# Recognition of a TNase-like domain by a minibinder

The target is a TNase-like domain-containing protein from the Cyanobacteriota/Melainabacteria group, and its partner is a helical minibinder of 64 residues.

Target sequence: MKKFLIIVLTMFLNLSAFASERVQVTLSRIYDGDTIEVINEQNVKENIRLIGIDCFETKEIHRAYTQAYKNKMSIEEVTAKGVQQKKALVKLFETNNKKHLYLLRQGKDAYGRTLGIIYLGRLNINQYMLKSGNAMEYVYIKQ

Starting binder: LPDPSKMDPDELRAYADELLRRLRADPSFSTRNSKAGWKLVLAMKAAGLREAADEFFRRYYEGE

Co-folded model of the target and the binder:
Amino acid sequence: MKKFLIIVLTMFLNLSAFASERVQVTLSRIYDGDTIEVINEQNVKENIRLIGIDCFETKEIHRAYTQAYKNKMSIEEVTAKGVQQKKALVKLFETNNKKHLYLLRQGKDAYGRTLGIIYLGRLNINQYMLKSGNAMEYVYIKQ
Amino acid sequence: LPDPSKMDPDELRAYADELLRRLRADPSFSTRNSKAGWKLVLAMKAAGLREAADEFFRRYYEGE
Repeated sequence: MKKFLIIVLTMFLNLSAFASERVQVTLSRIYDGDTIEVINEQNVKENIRLIGIDCFETKEIHRAYTQAYKNKMSIEEVTAKGVQQKKALVKLFETNNKKHLYLLRQGKDAYGRTLGIIYLGRLNINQYMLKSGNAMEYVYIKQ
Repeated sequence: LPDPSKMDPDELRAYADELLRRLRADPSFSTRNSKAGWKLVLAMKAAGLREAADEFFRRYYEGE
């Protein structure tokens, strides 16, 4: 119960201290409400996890059932909400299709995705999704 | 896998034990059989077995 735990955040803080500037990117694909693919400044596809937010799963995979139970939702409600959240992100990109897209990198997750903030012009889309009710705040740790 | 919606409470508890036994034997079992586990959770709740459903959920989906 003691000891082991505890210390994952130290490495995260060190990495984020070096992420300083936005780079212009191009949207390639939207996977769901918190995950997109961009073509980066080196013309390479890069998967971006929108840091600080979480969305419901769009498919009935294992995590979707965990979300259903924890939120007292049916599995159908979870996946419908996930699709709604994805559609909100799609609409945001469609209605701002003439604005430049920028990425601010914040690190990498265990799956090799870039943890990042995306800007449409001056609009922080991570915060937009949260404040508009189209994403939930990411709960990193339960203690 | 059998349909738990037709099971009585004793059958539901026995099926929960069987799925957990399979999970202990194969750690990937619950990921490959997520829908089957969920049908059991719903059936136990419909039968009034809330505590058993919560315990099964924790062990099957959360690895407890």

The site is largely helical, comprising target His62, Tyr65, Thr66, Ala68, Tyr69, Lys70 and Ile75, with Glu60, Ile61 and Met73 in loops. The starting binder meets it through helices 3 and 4. All structures and outcomes here come from computation, and none from measurement. Each candidate is compared with the parent, the best design up to that point.

## 1. S34L/R50D

Set against the starting design, S34L/R50D shows far superior predicted binding. In helix 3, binder Ser34 hydrogen-bonds to target His62 and touches Tyr65; leucine trades the bond for nonpolar contact with Ile61, His62 and Tyr65. Binder position 50, in helix 4, has no lasting target contact either way, so leucine is the likelier cause, although it is not tested alone. Both replacements are carried forward.

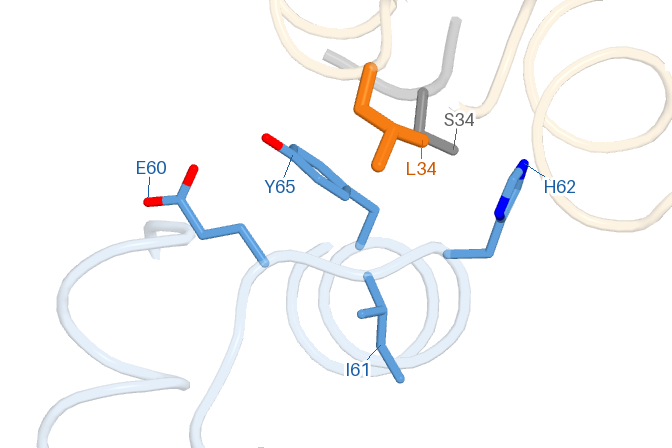
S34L, with the old side chain in gray, the new one in orange, and target Glu60, Ile61, His62 and Tyr65 in blue. Each close-up shows one of several predicted models, with close polar atoms joined by dashes; the text follows the consensus of the predictions, so the two can differ.

## 2. L34R/W38L

Weaker binding is computed for L34R/W38L. Binder Arg34 hydrogen-bonds to the backbone of target Glu60 but leaves Ile61 and His62. Binder Leu38, also in helix 3, keeps the tryptophan's partners, target Tyr65, Ala68 and Tyr69, and reaches Ser74 and Ile75. This wider reach may not repay the loss of a broad aromatic face and of the nonpolar fit at position 34. The parent is retained.

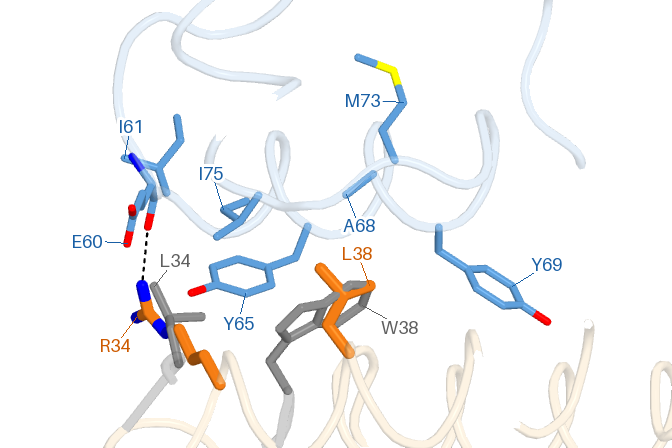
L34R and W38L beside target Glu60, Ile61, Tyr65, Ala68, Tyr69 and Ile75.

## 3. V41F/Y61F/E62L

Predicted affinity after V41F/Y61F/E62L stands above that of the parent. In helix 3, binder Phe41 offers target Tyr69 a ring in place of valine. In helix 4, binder Phe61 stays against target Tyr65 and forms a backbone hydrogen bond to His62, while binder Leu62 exchanges glutamate's salt bridge with target Lys70 for contact with Thr66. A more nonpolar face plausibly helps, though the credit cannot be divided. All three replacements enter the parent.

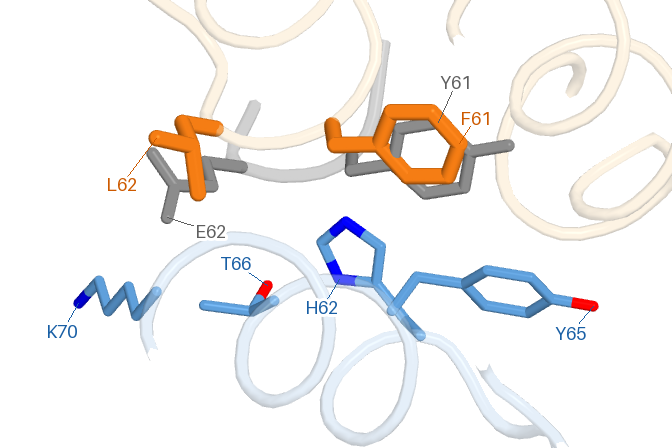
Y61F and E62L with target His62, Tyr65, Thr66 and Lys70.

## 4. W38A/F61V

W38A/F61V is predicted to weaken binding greatly and is discarded. In the parent, binder Trp38 spans target Tyr65, Ala68 and Tyr69, and binder Phe61 also lies against Tyr65. The candidate cannot be placed reliably on the target, perhaps because removing both rings leaves too little surface to hold the tyrosines.

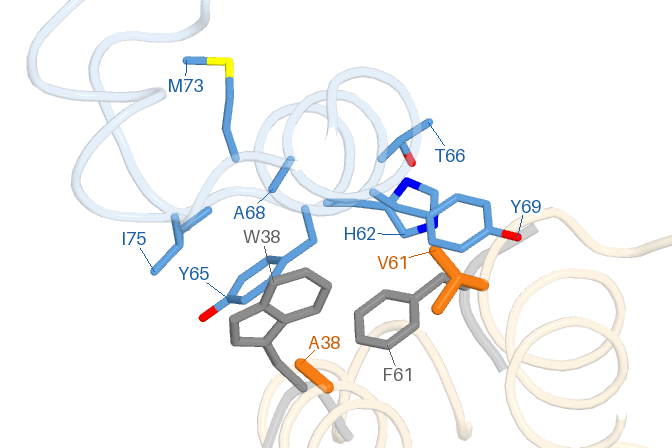
W38A and F61V near target His62, Tyr65, Ala68 and Tyr69.

## 5. F57Y/L62Y

For F57Y/L62Y, the prediction is much weakened binding relative to the parent. Binder Phe57, in helix 4, touches target Tyr65 and Tyr69, whereas tyrosine keeps only Tyr69. Binder Tyr62 merely grazes target Thr66, against which leucine rests. The larger, hydroxyl-bearing side chains appear to fit less closely, and neither is kept.

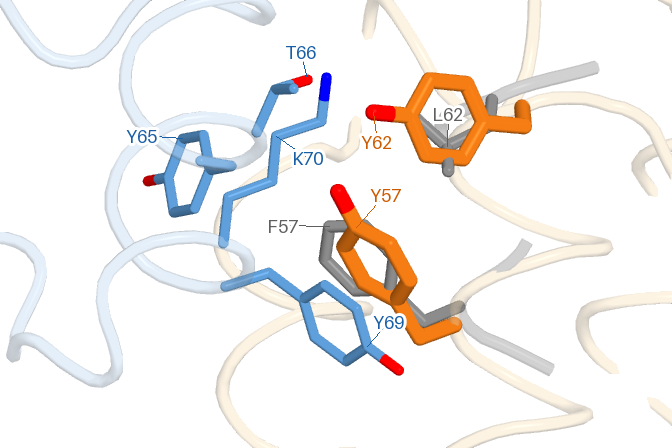
F57Y and L62Y with target Tyr65, Thr66, Tyr69 and Lys70.

## 6. K35S/F57K/F61L

Compared with the parent, K35S/F57K/F61L is far inferior in modelled binding. No dependable arrangement emerges, so only the old contacts offer guidance. Serine cannot reproduce the salt bridge from binder Lys35, in helix 3, to target Glu60, and the other replacements remove two rings from target Tyr65, one in favor of a charge. Any of these could contribute, and the parent stays.

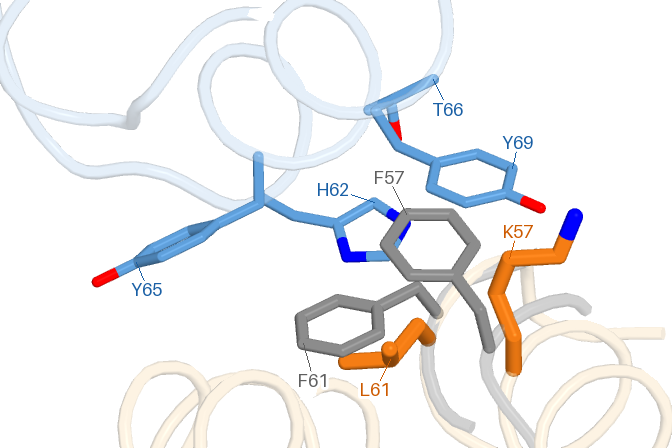
F57K and F61L near target His62, Tyr65, Thr66 and Tyr69.

## 7. F41Y/F61L

Computation gives weaker binding for F41Y/F61L, which is set aside. Binder Tyr41 meets target Tyr69, as phenylalanine does. Binder Leu61 preserves the backbone hydrogen bond to target His62 but loses Tyr65. This suggests that the ring at position 61 supplies useful packing, although a cost from the new hydroxyl at position 41 cannot be excluded.

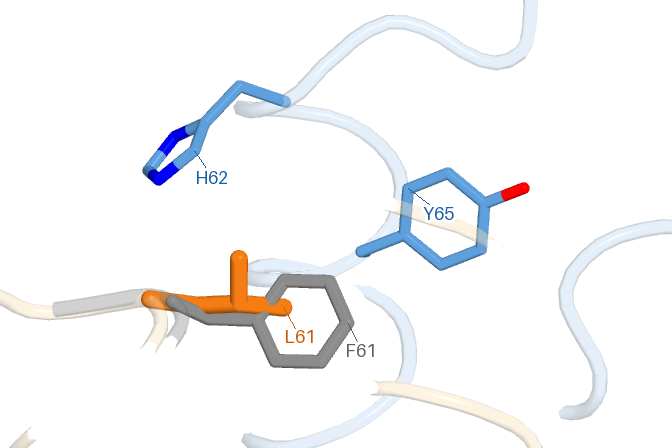
F61L beside target His62 and Tyr65.

## 8. D54V/F61Q/L62Q

Expected affinity after D54V/F61Q/L62Q falls far below the parent's, and the candidate is dropped. Binder Asp54, in helix 4, both touches and hydrogen-bonds to target Tyr69, a bond that valine's side chain cannot make. The glutamines put polar amides where nonpolar groups meet target Tyr65 and Thr66. These are plausible costs, but the bound structure is too uncertain to confirm them.

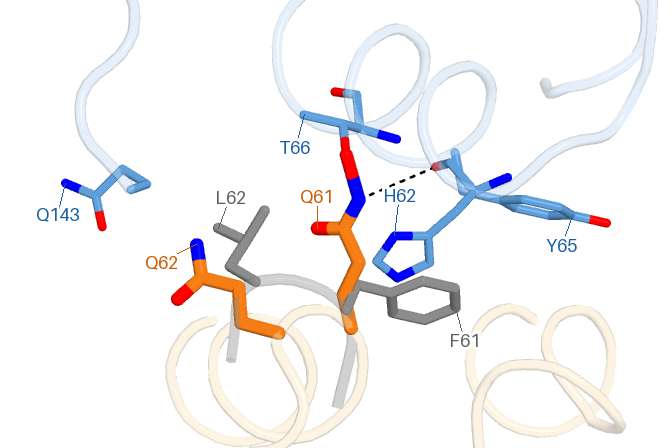
F61Q and L62Q with target His62, Tyr65, Thr66 and Gln143.

## 9. F41V/D54E/F61L

The computed verdict on F41V/D54E/F61L is sharply weakened binding. Binder Val41 and Glu54 both still touch target Tyr69, but the hydrogen bond from position 54 disappears, and binder Leu61 again misses target Tyr65. Glutamate conserves the charge, yet its extra methylene may misplace the carboxylate. The parent is unchanged.

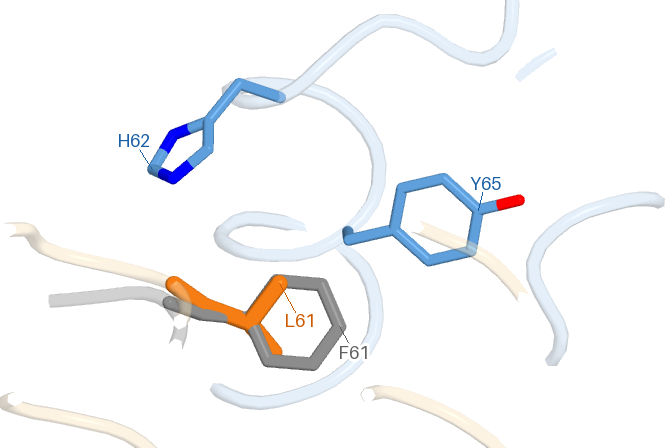
F61L with target His62 and Tyr65.

## 10. K35A/D50R/L62F

The calculations predict that K35A/D50R/L62F weakens binding. Binder Ala35 gives up the salt bridge to target Glu60 and only brushes Tyr65, while binder position 50 still has no stable partner. Binder Phe62 extends contact from target Thr66 to Tyr69 and Lys70. The lost ion pair may outweigh this extra packing, or the ring may simply fit less well. None of the three is adopted.

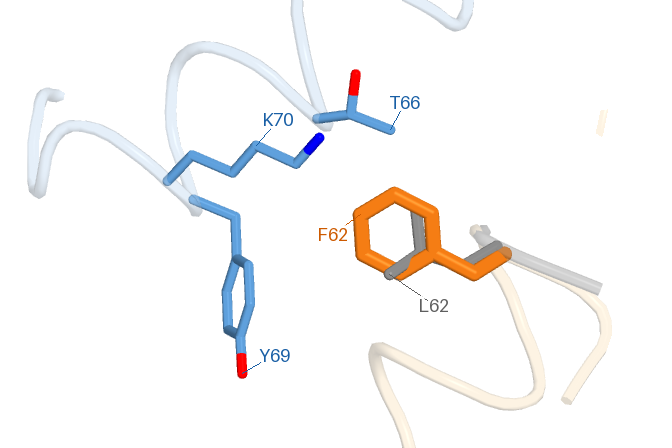
L62F beside target Thr66, Tyr69 and Lys70.

## 11. L34T/F57L

Weighed against the parent, L34T/F57L proves far inferior in predicted binding and is rejected. Its placement on the target is unresolved. Threonine is shorter and more polar than binder Leu34, which covers target Ile61, His62 and Tyr65, and leucine at binder position 57 changes the shape presented to Tyr65 and Tyr69. Either could disturb the fit.

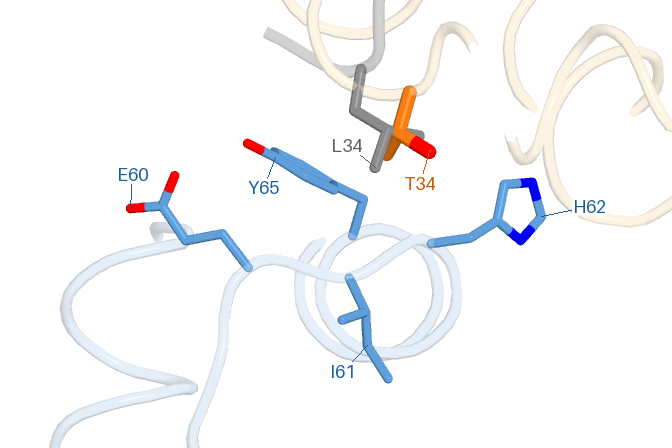
L34T near target Glu60, Ile61, His62 and Tyr65.

## 12. D54V/F57W

Much weaker binding is computed for D54V/F57W. Binder Val54 loses aspartate's hydrogen bond and scarcely reaches target Tyr69. Binder Trp57 keeps Tyr69 but touches target Thr66 instead of Tyr65. The result again suggests a role for aspartate, though the bulky indole may share the blame. The parent remains.

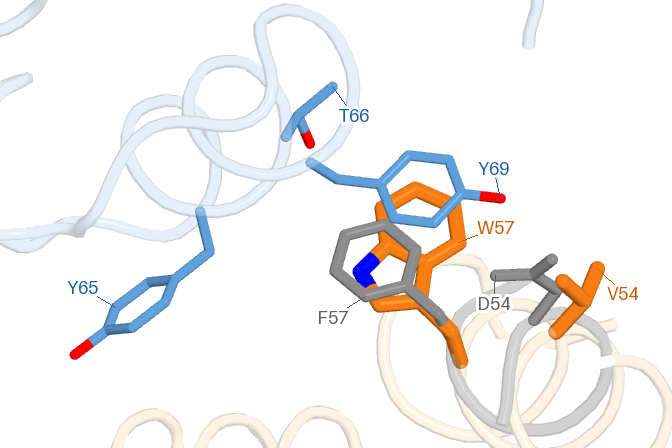
D54V and F57W with target Tyr65, Thr66 and Tyr69.

## 13. S30T/F57A

Modelled affinity after S30T/F57A rises above that of the parent. In helix 2, binder Ser30 has no persistent contact, whereas Thr30 rests on target His62, and binder Thr31 now hydrogen-bonds to that histidine. Binder Ala57 loses target Tyr65 but keeps Tyr69, which binder Arg58 and Leu62 now also touch. The small side chain may let its neighbors close in while threonine adds packing. The pair is carried forward together.

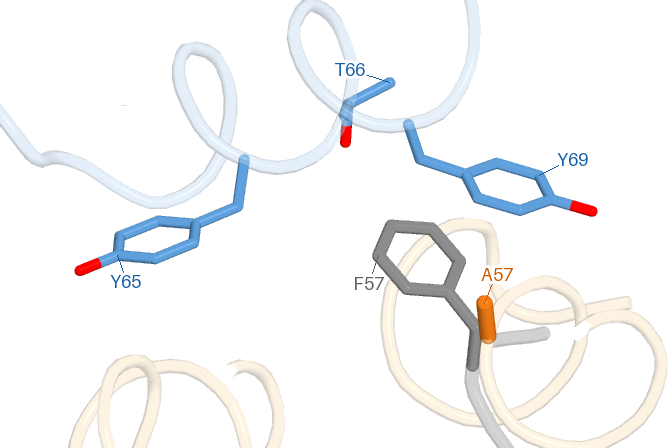
F57A beside target Tyr65, Thr66 and Tyr69.

## 14. W38F/F61I

W38F/F61I is predicted to weaken binding severely relative to the new parent, and is not kept. Both replaced residues retain their target partners, so their own contacts do not explain the drop. Elsewhere, binder Thr30 and Thr31 lose target His62, and binder Leu34 loses target Ile61. The smaller side chains may alter how the whole binder sits.

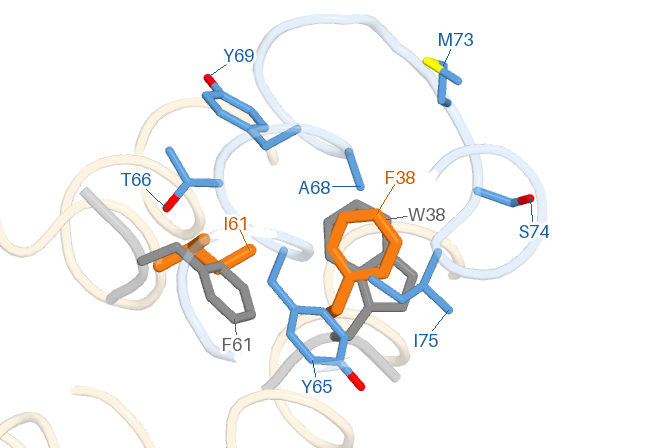
W38F and F61I near target Tyr65, Thr66, Ala68, Tyr69 and Ile75.

## 15. T31L/W38F

For T31L/W38F, the prediction is weakened binding, so the parent stands. Binder Leu31 substitutes nonpolar contact for the hydrogen bond to target His62, and binder Thr30 no longer touches that residue. Binder Phe38 keeps target Tyr65, Ala68 and Tyr69, but binder Asp54 loses its packing against Tyr69. The missing hydroxyl, the smaller ring or both may loosen the interface.

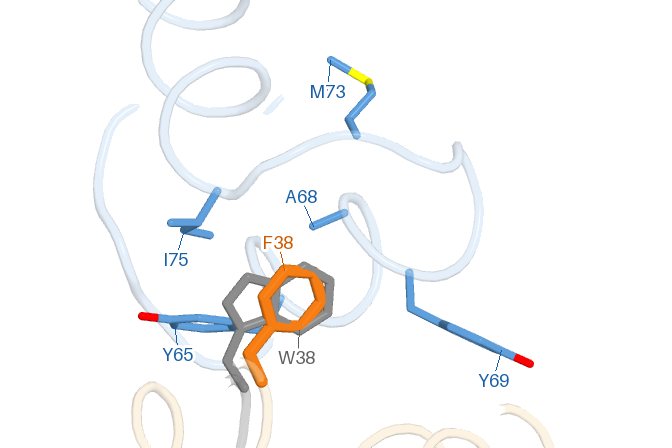
W38F with target Tyr65, Ala68, Tyr69, Met73 and Ile75.

## 16. L34P/L62Y

Set beside the parent, L34P/L62Y has far inferior computed binding and is discarded. No trustworthy complex is obtained. Proline removes the leucine that covers target Ile61, His62 and Tyr65 and may distort binder helix 3. Tyrosine may also be a poor substitute for binder Leu62, which lies against target Thr66, Tyr69 and Lys70.

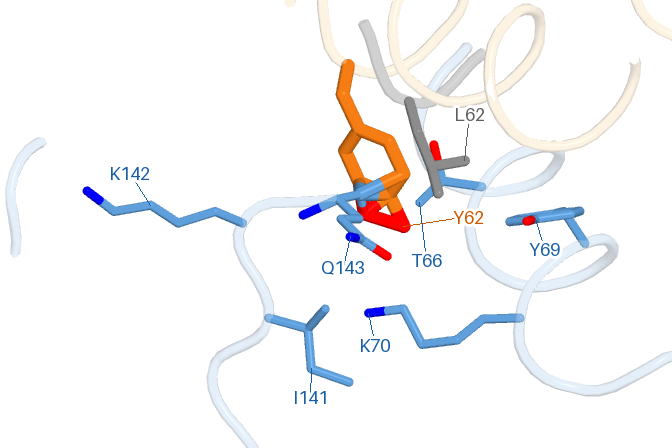
L62Y near target Thr66, Tyr69, Lys70 and Ile141 to Gln143.

## 17. L34F/A57I

Computation yields far weaker binding for L34F/A57I, and neither replacement is retained. Both enlarge a binder side chain, one facing target Ile61, His62 and Tyr65, the other facing Tyr69. Crowding is a reasonable inference, but the candidate's orientation is too doubtful for new contacts to be assigned.

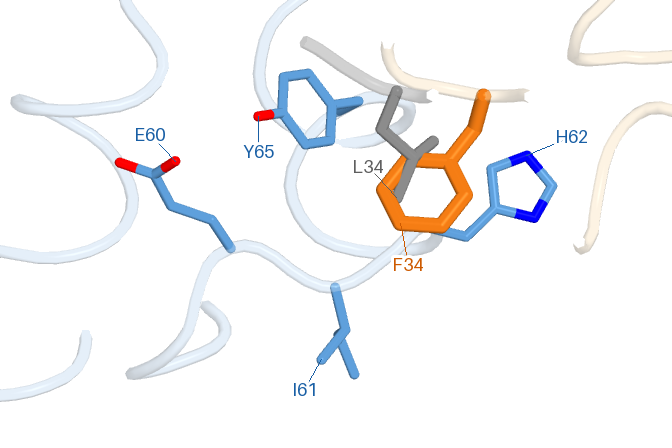
L34F beside target Glu60, Ile61, His62 and Tyr65.

## What the target asks of a binder

The best design overall is candidate 13, which carries S30T/S34L/V41F/R50D/F57A/Y61F/E62L. It is predicted to bind far better than the starting design, and its interface is modelled with confidence.

Final binder: LPDPSKMDPDELRAYADELLRRLRADPSFTTRNLKAGWKLFLAMKAAGLDEAADEFARRYFLGE

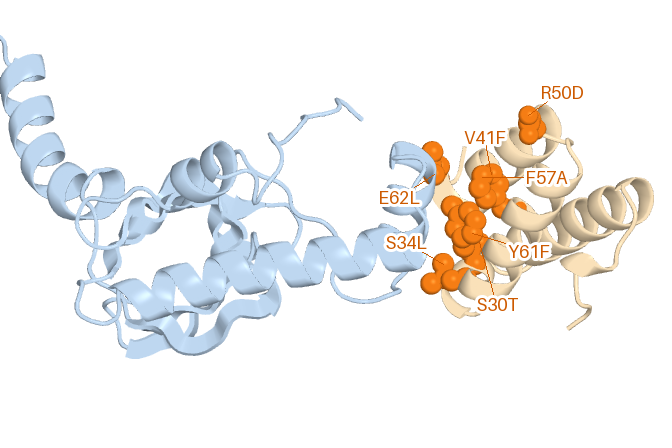
The whole final complex, with the target in pale blue, the binder in pale orange, and side chains that differ from the start as orange spheres.

The predictions favor a mostly nonpolar surface around target Tyr65 and Tyr69, with hydrogen bonds to His62 and Tyr69. Because every candidate combines replacements, preferences at single positions remain inferences.

On binder helix 3, the favored residues are leucine at 34, against target Ile61, His62 and Tyr65, tryptophan at 38, across both tyrosines, and phenylalanine at 41, against Tyr69. On helix 4 they are aspartate at 54, hydrogen-bonded to target Tyr69, a small alanine at 57 beside binder Arg58, phenylalanine at 61 against target Tyr65, and leucine at 62 against target Thr66, Tyr69 and Lys70. On helix 2, threonines at 30 and 31 give target His62 both packing and a hydrogen bond.

The predictions disfavor candidates that shrink binder Trp38, remove the ring at 61, replace Asp54, or exchange Leu34 for a polar, charged or aromatic residue or proline. They also disfavor those with aromatic residues or glutamine at binder position 62, and every tested replacement at 57 except alanine. What they appear to reward is a close match of size and shape, more than simply touching additional target residues.